# Shaping a Helical Minibinder to a PH Domain

The starting design is a 65-residue minibinder whose two helices, joined by a loop, lie against the strands and loops of a PH domain-containing protein from Euteleostomi.

Target sequence: MCLVIHVSCLPLIQGHKRKNWKVRLFVLRSEPGYLHYYDPSKDDISPVGGFSLRSCLVSALDDNGVPSGVKGKVQGNLLKIITQFDTHYYIQAPSRQERMDWIEAIRAQS

Starting binder sequence: PSYRERLEIRKAEVGRMLKDVVRQMDAVAANGDSAANQARALELAYELTRLGRRFVLLEDLIAAQ

Here is the predicted structure of the unmutated complex.
Amino acid sequence: MCLVIHVSCLPLIQGHKRKNWKVRLFVLRSEPGYLHYYDPSKDDISPVGGFSLRSCLVSALDDNGVPSGVKGKVQGNLLKIITQFDTHYYIQAPSRQERMDWIEAIRAQS
Amino acid sequence: PSYRERLEIRKAEVGRMLKDVVRQMDAVAANGDSAANQARALELAYELTRLGRRFVLLEDLIAAQ
């Protein structure tokens, strides 16, 4: 049985081709550590994706740490996740405390 | 309606609320950087989080049926 550890809606950038922030509903679960995300703007909310947190790296970033060509305003409180398969996720948190809480929760599942 | 059907109805209601709050966040993001606008964005982010938690709970309850 997977436990829900943390839930938030946060702007996300994934990959390198398109650099537009998209709001996603993130759900962090344990046993195993997994991060799922949904598109909350759709009429029928369904999972968009997810990834294992095994062996991932997560860190806080300065606002300058986004990939070049990113469209849209960065409000700060950035974090980056690098998965075991070298996929890069950039996420904005609404506050420094929320960023810290997410980083700690993700590292605990890594 | 059955218990499962009632859960699906509540999940759809929360989903509509999530969509509405996302639209408000998009509008706030378009309006600039005033302190009032930043405070509004933070309020909306916390509202999305509350609704997201309800959505996930409802999904788990439905899956348990």

Every structure here is a computed model, and every binding outcome is a prediction drawn from such models rather than a measurement.

On the binder's first helix, L18 and V22 touch target I45 and P40, while K19 forms a salt bridge with target D43. The second helix crosses the strands, setting L48, R53, F55 and V56 against target C9, V7, Y38 and V27. Near its end, E59 hydrogen-bonds to target Y38 and D60 pairs with target R29. Each design below makes one swap in the parent, the best binder up to that point.

## The contacts around target I45, C9 and Y38

The first swap, L18M, replaces a first-helix leucine that rests against target I45. Due to L18M, the predicted interaction is greatly reinforced, and this design becomes the parent. M18 still touches I45, and on the other helix binder T49 and R53 gain hydrogen bonds to the backbone of target C9 and V7. The flexible, unbranched methionine may let the whole binder settle more closely against that strand.

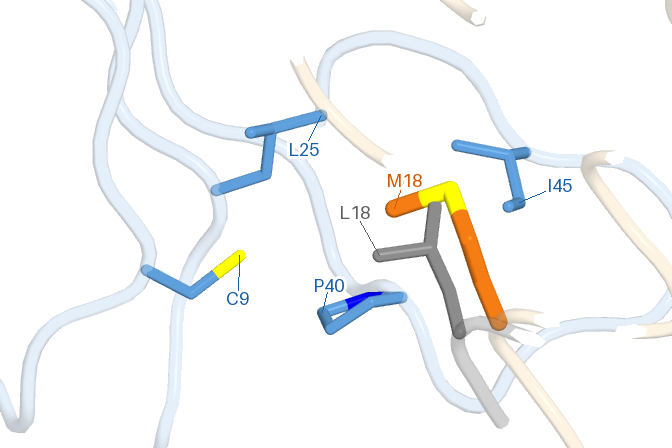
L18M beside target C9, L25, P40 and I45, with the old side chain gray, the new one orange and target residues blue. These views use one predicted model apiece and draw its polar contacts as dashes; the description keeps to bonds found in a majority of the models.

L48M makes the same exchange on the second helix, where the leucine touches target C9. Compared with the parent, it produces looser predicted binding, so L48 stays. M48 reaches target P40 as well as C9, but binder R53 loses its hydrogen bond to the target V7 backbone. The longer side chain may nudge the helix away from the strand.

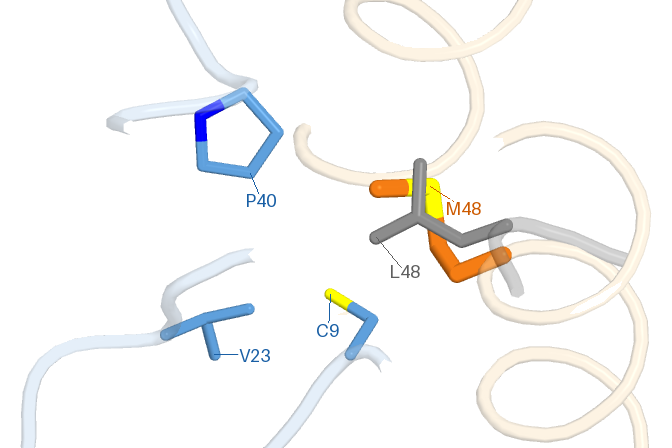
L48M with target C9, V23 and P40.

E59F puts an aromatic ring in place of the second-helix glutamate that hydrogen-bonds to target Y38. Grafting it onto the parent greatly loosens the modelled grip, and the swap is dropped. F59 only grazes Y38. Phenylalanine cannot take over the bond to the tyrosine hydroxyl, and it apparently offers too little packing in return.

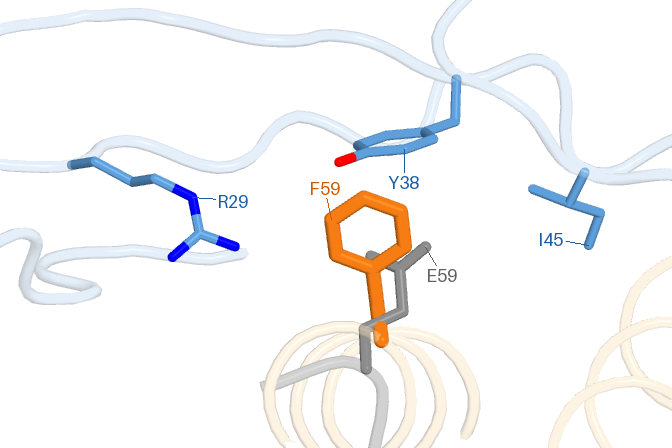
E59F with target R29, Y38 and I45.

N31A trims a first-helix asparagine that has no consistent contact with the target. Versus the parent, the design is predicted to bind about equally well, and N31 is retained. The alanine finds no partner either, which suggests that this position lies outside the working interface.

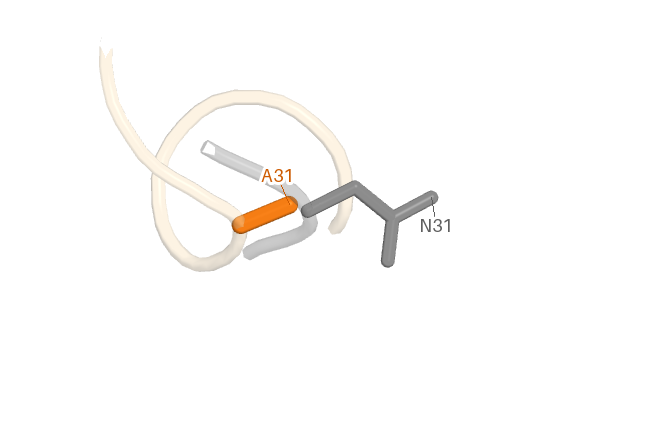
N31A, with no target residue near enough to draw.

F55S exchanges the second-helix phenylalanine lying against target I45 for a small polar residue. With this swap, the predicted interaction is severely undermined, so F55 stays. The binder can no longer be placed reliably on the target. The ring probably covers a hydrophobic patch that serine would leave exposed.

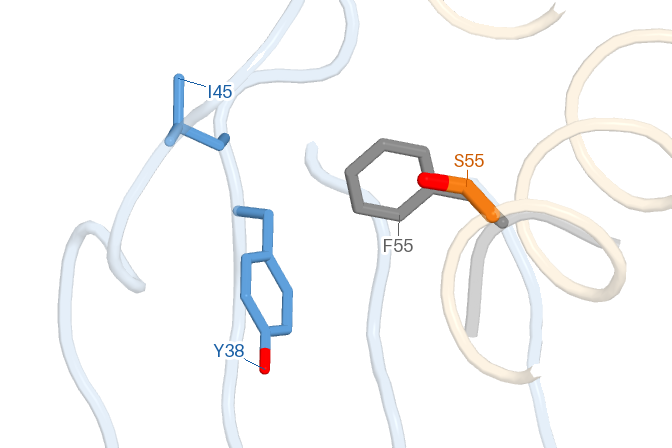
F55S with target Y38 and I45.

Next door, V56Y enlarges the valine that meets V27 on a target strand. This swap produces much looser computed binding than the parent and is set aside. The modelled arrangement is too uncertain to show new contacts. A plausible reading is that tyrosine is too bulky for a space that accommodates valine.

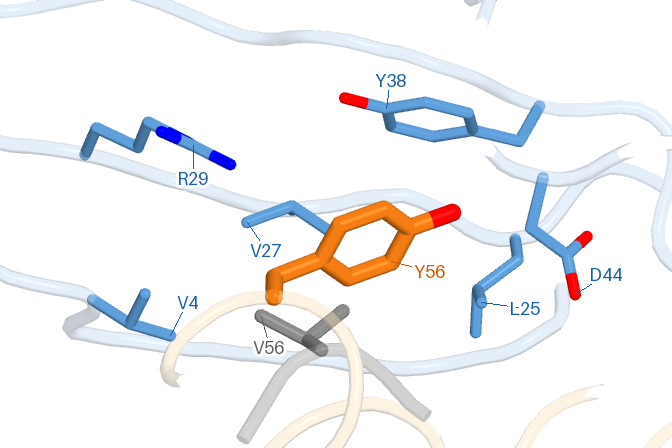
V56Y among target V4, L25, V27, R29, Y38 and D44.

## The second helix and the target strand from V7 to C9

T49M replaces a threonine that touches target S8 and hydrogen-bonds to the backbone of target C9. Grafted onto the parent, it loosens the predicted grip, so T49 remains. M49 touches target S8 and E98, but the backbone bond is gone. The extra reach seems a poor trade for a well-placed hydroxyl.

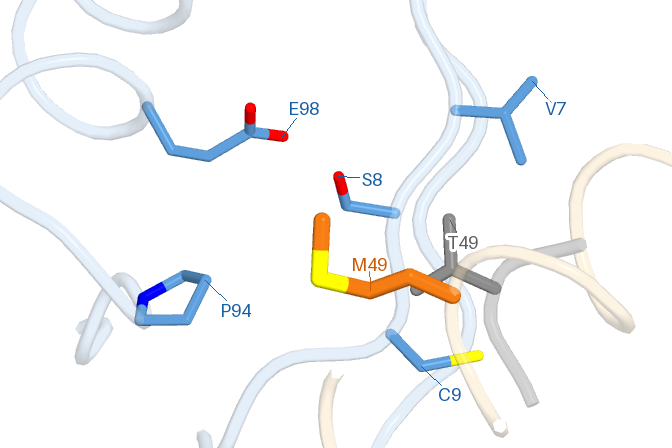
T49M with target V7, S8, C9, P94 and E98.

L48K introduces a positive charge where the binder's leucine meets target C9. Versus the parent, it is predicted to bind far worse and is discarded. No dependable binding geometry emerges. Burying a lysine among nonpolar groups would strip water from its charge, which is the likely cost here.

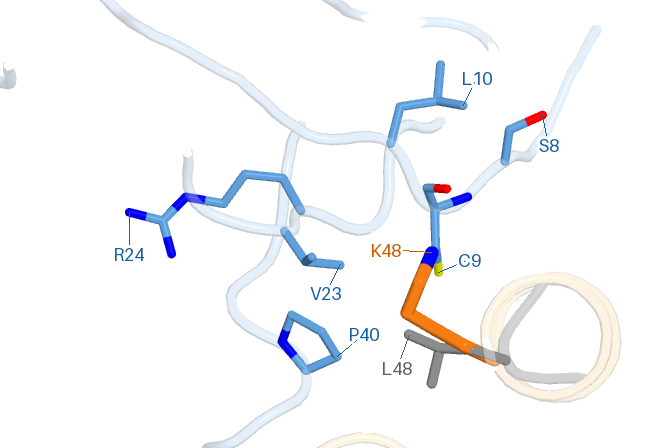
L48K, laid onto the earlier design's pose, with target S8, C9, L10, V23, R24 and P40.

A39R places arginine early in the second helix, where alanine makes no lasting target contact. Due to A39R, the predicted interaction is reinforced, and this design becomes the parent. R39 has no regular partner either, so the contacts do not explain the gain. Longer-range electrostatics or an effect on the binder's own fold might contribute.

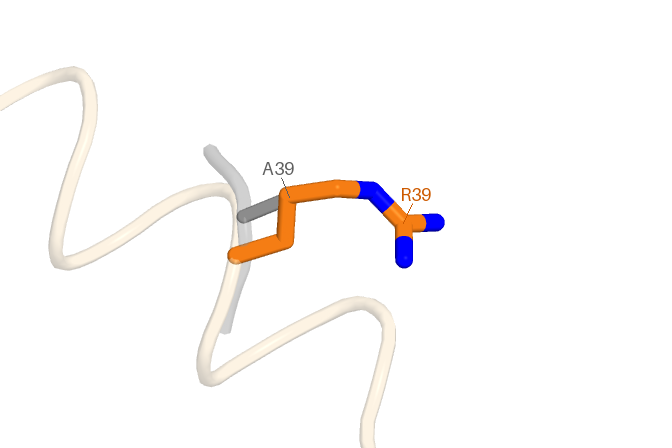
A39R, with no target residue close enough to show.

T49I returns to the threonine that touches target S8 and bonds to the C9 backbone, keeping its branched shape but removing its hydroxyl. Compared with the parent, it produces far looser predicted binding and is not kept. I49 touches S8 and C9, and binder M18 reaches target P40. However, binder Y46 loses both its packing and its hydrogen bond with target E98, and binder R53 loses its bond to the target V7 backbone. Taken with T49M, this suggests that the hydroxyl helps position the helix.

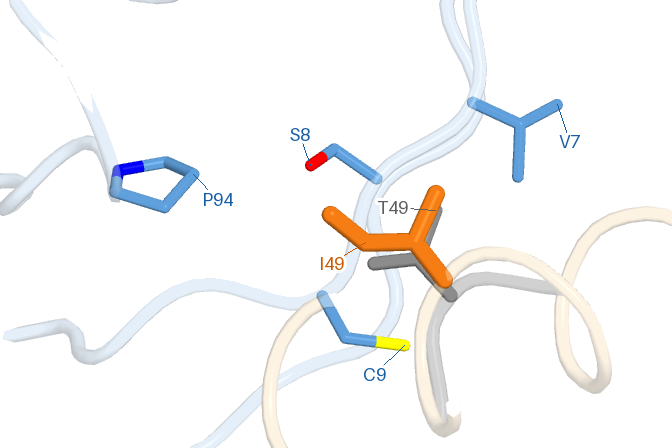
T49I with target V7, S8, C9 and P94.

L48I exchanges the leucine against target C9 for its isomer. Grafting it onto the parent sharply loosens the modelled grip, so leucine stays. I48 still touches C9, but the hydrogen bond from binder Y46 to target E98 disappears. Isoleucine branches closer to the backbone and suits helices less well. Since methionine and lysine also fall short, this site appears to need leucine's shape as well as its hydrophobicity.

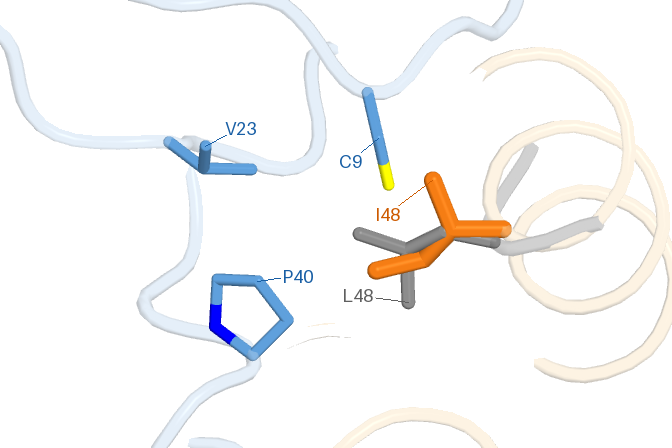
L48I with target C9, V23 and P40.

Y46F removes the hydroxyl from a second-helix tyrosine that lies against target P94 and E98 and hydrogen-bonds to the latter. Versus the parent, the design is expected to bind worse, and Y46 is retained. F46 holds no steady contact with the target, suggesting that the hydrogen bond also keeps the ring in place.

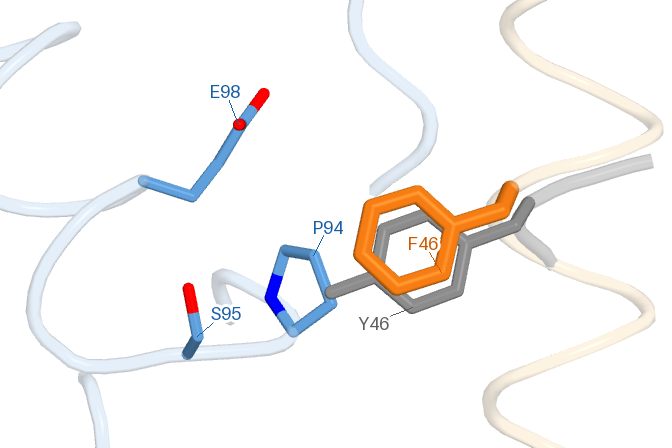
Y46F with target P94, S95 and E98.

D60E lengthens the acidic side chain that forms a salt bridge with target R29. Due to this one added methylene, the predicted interaction is strongly undermined, and D60 stays. E60 keeps the salt bridge, and both it and binder V56 gain contact with target V4. These contacts do not account for the loss, although the longer chain may have to adopt a strained geometry.

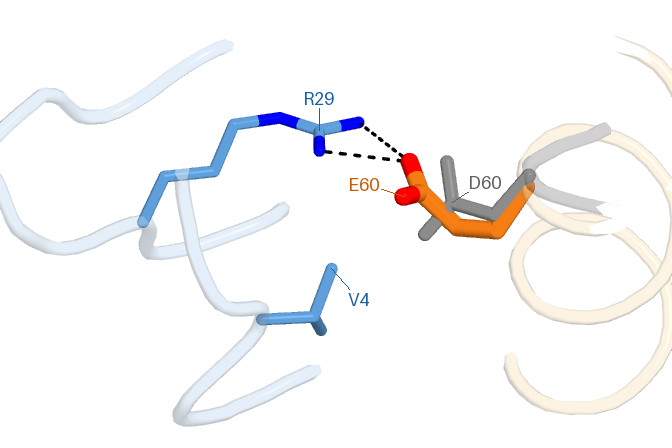
D60E with target V4 and R29.

A45L enlarges a second-helix alanine that has no stable contact with the target. Compared with the parent, it produces tighter predicted binding and is carried forward alongside L18M and A39R. L45 now reaches target C9, which binder L48 touches from one helical turn away. The leucine probably fills a gap and extends the nonpolar cover over this strand.

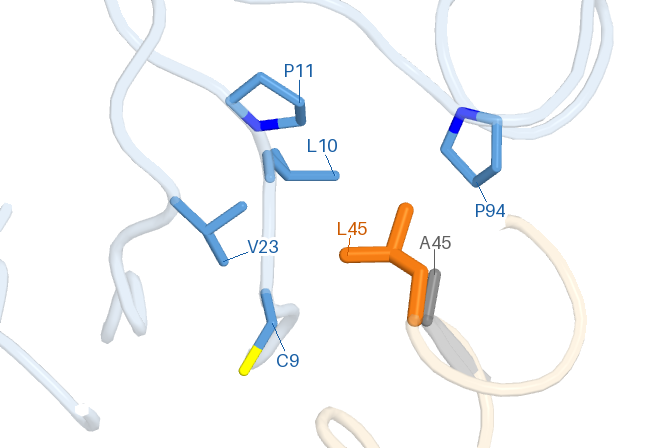
A45L with target C9, L10, P11, V23 and P94.

## The target loops around D43 and K73

K19M replaces the first-helix lysine that touches target S41 and D43 and forms a salt bridge with the aspartate. Grafting it onto the parent greatly loosens the predicted grip, so K19 remains. M19 still touches D43 but cannot pair with its charge. Binder M18 and E59 also lose their packing against target I45 and Y38, respectively, so the salt bridge may steady this whole side of the interface.

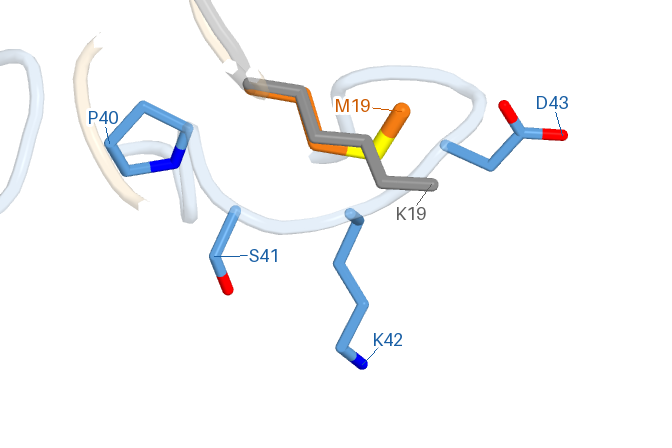
K19M with target P40, S41, K42 and D43.

D33S removes the charge from a binder loop residue that rests against target K73. Versus the parent, it is predicted to bind about as well, and D33 is kept. S33 makes no persistent target contact, which implies that touching K73 contributes little in this parent.

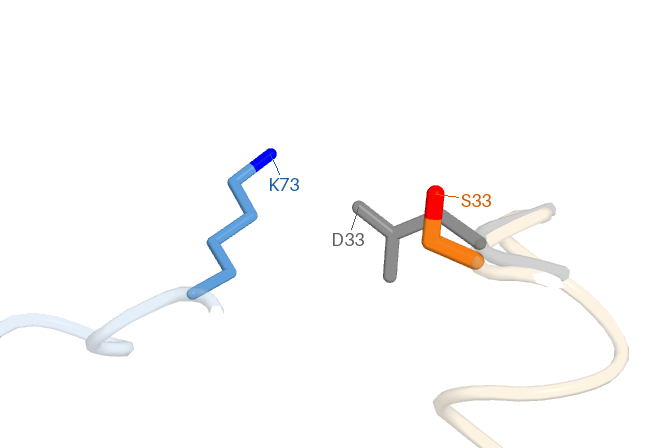
D33S with target K73.

Q38R alters a second-helix glutamine that just brushes target K73 and Q75. With this swap, the predicted interaction is essentially undisturbed, and the parent stands. R38 lies against Q75, and binder D60 gains contact with target M1, but the arginine brings its positive charge close to that of K73. Added packing and repulsion may roughly cancel.

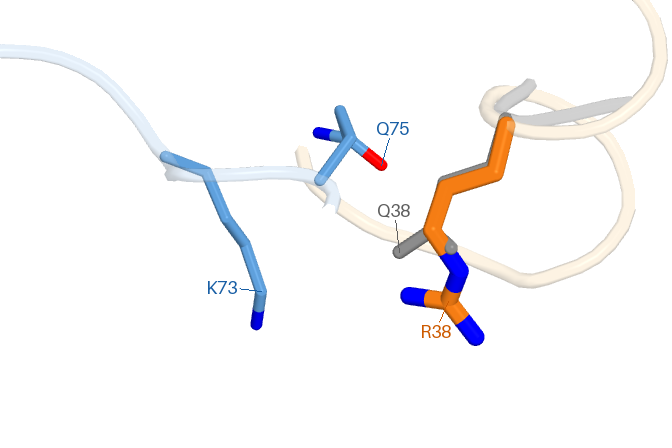
Q38R with target K73 and Q75.

## The interface as a whole

The best design of the series is L18M+A39R+A45L, which is predicted to bind far better than the start and has a confidently modelled interface.

Final binder sequence: PSYRERLEIRKAEVGRMMKDVVRQMDAVAANGDSAANQRRALELLYELTRLGRRFVLLEDLIAAQ

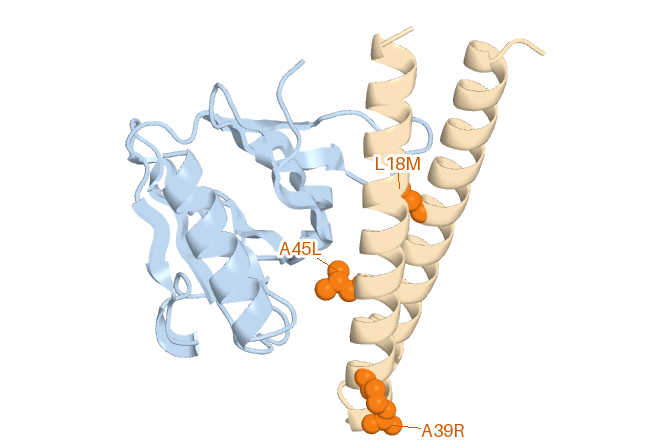
The final complex, with the target pale blue, the binder pale orange and the side chains of L18M+A39R+A45L as orange spheres.

The predictions favor a binder with closely fitted nonpolar side chains: methionine at 18 and phenylalanine at 55 against target I45, leucines at 45 and 48 around target C9, and a compact valine at 56 against target V27.

Around these, they favor specific polar partners. Binder T49 and R53 hydrogen-bond to the target's strand backbone, though R53 itself is never varied. Binder Y46 offers a hydroxyl to target E98, binder E59 bonds to target Y38, and binder K19 and D60 form salt bridges with target D43 and R29. Arginine is preferred to alanine at binder position 39 for reasons that remain unclear, while positions 31, 33 and 38 tolerate the swaps tried.

The models disfavor removing the hydroxyl at binder position 46 or 49, making 19 or 59 nonpolar, and placing a small polar residue at 55, a bulky ring at 56 or a charge at 48. Even the conservative L48I and D60E carry large predicted costs, so this target appears to demand the shape and length of a side chain to match as closely as its chemistry.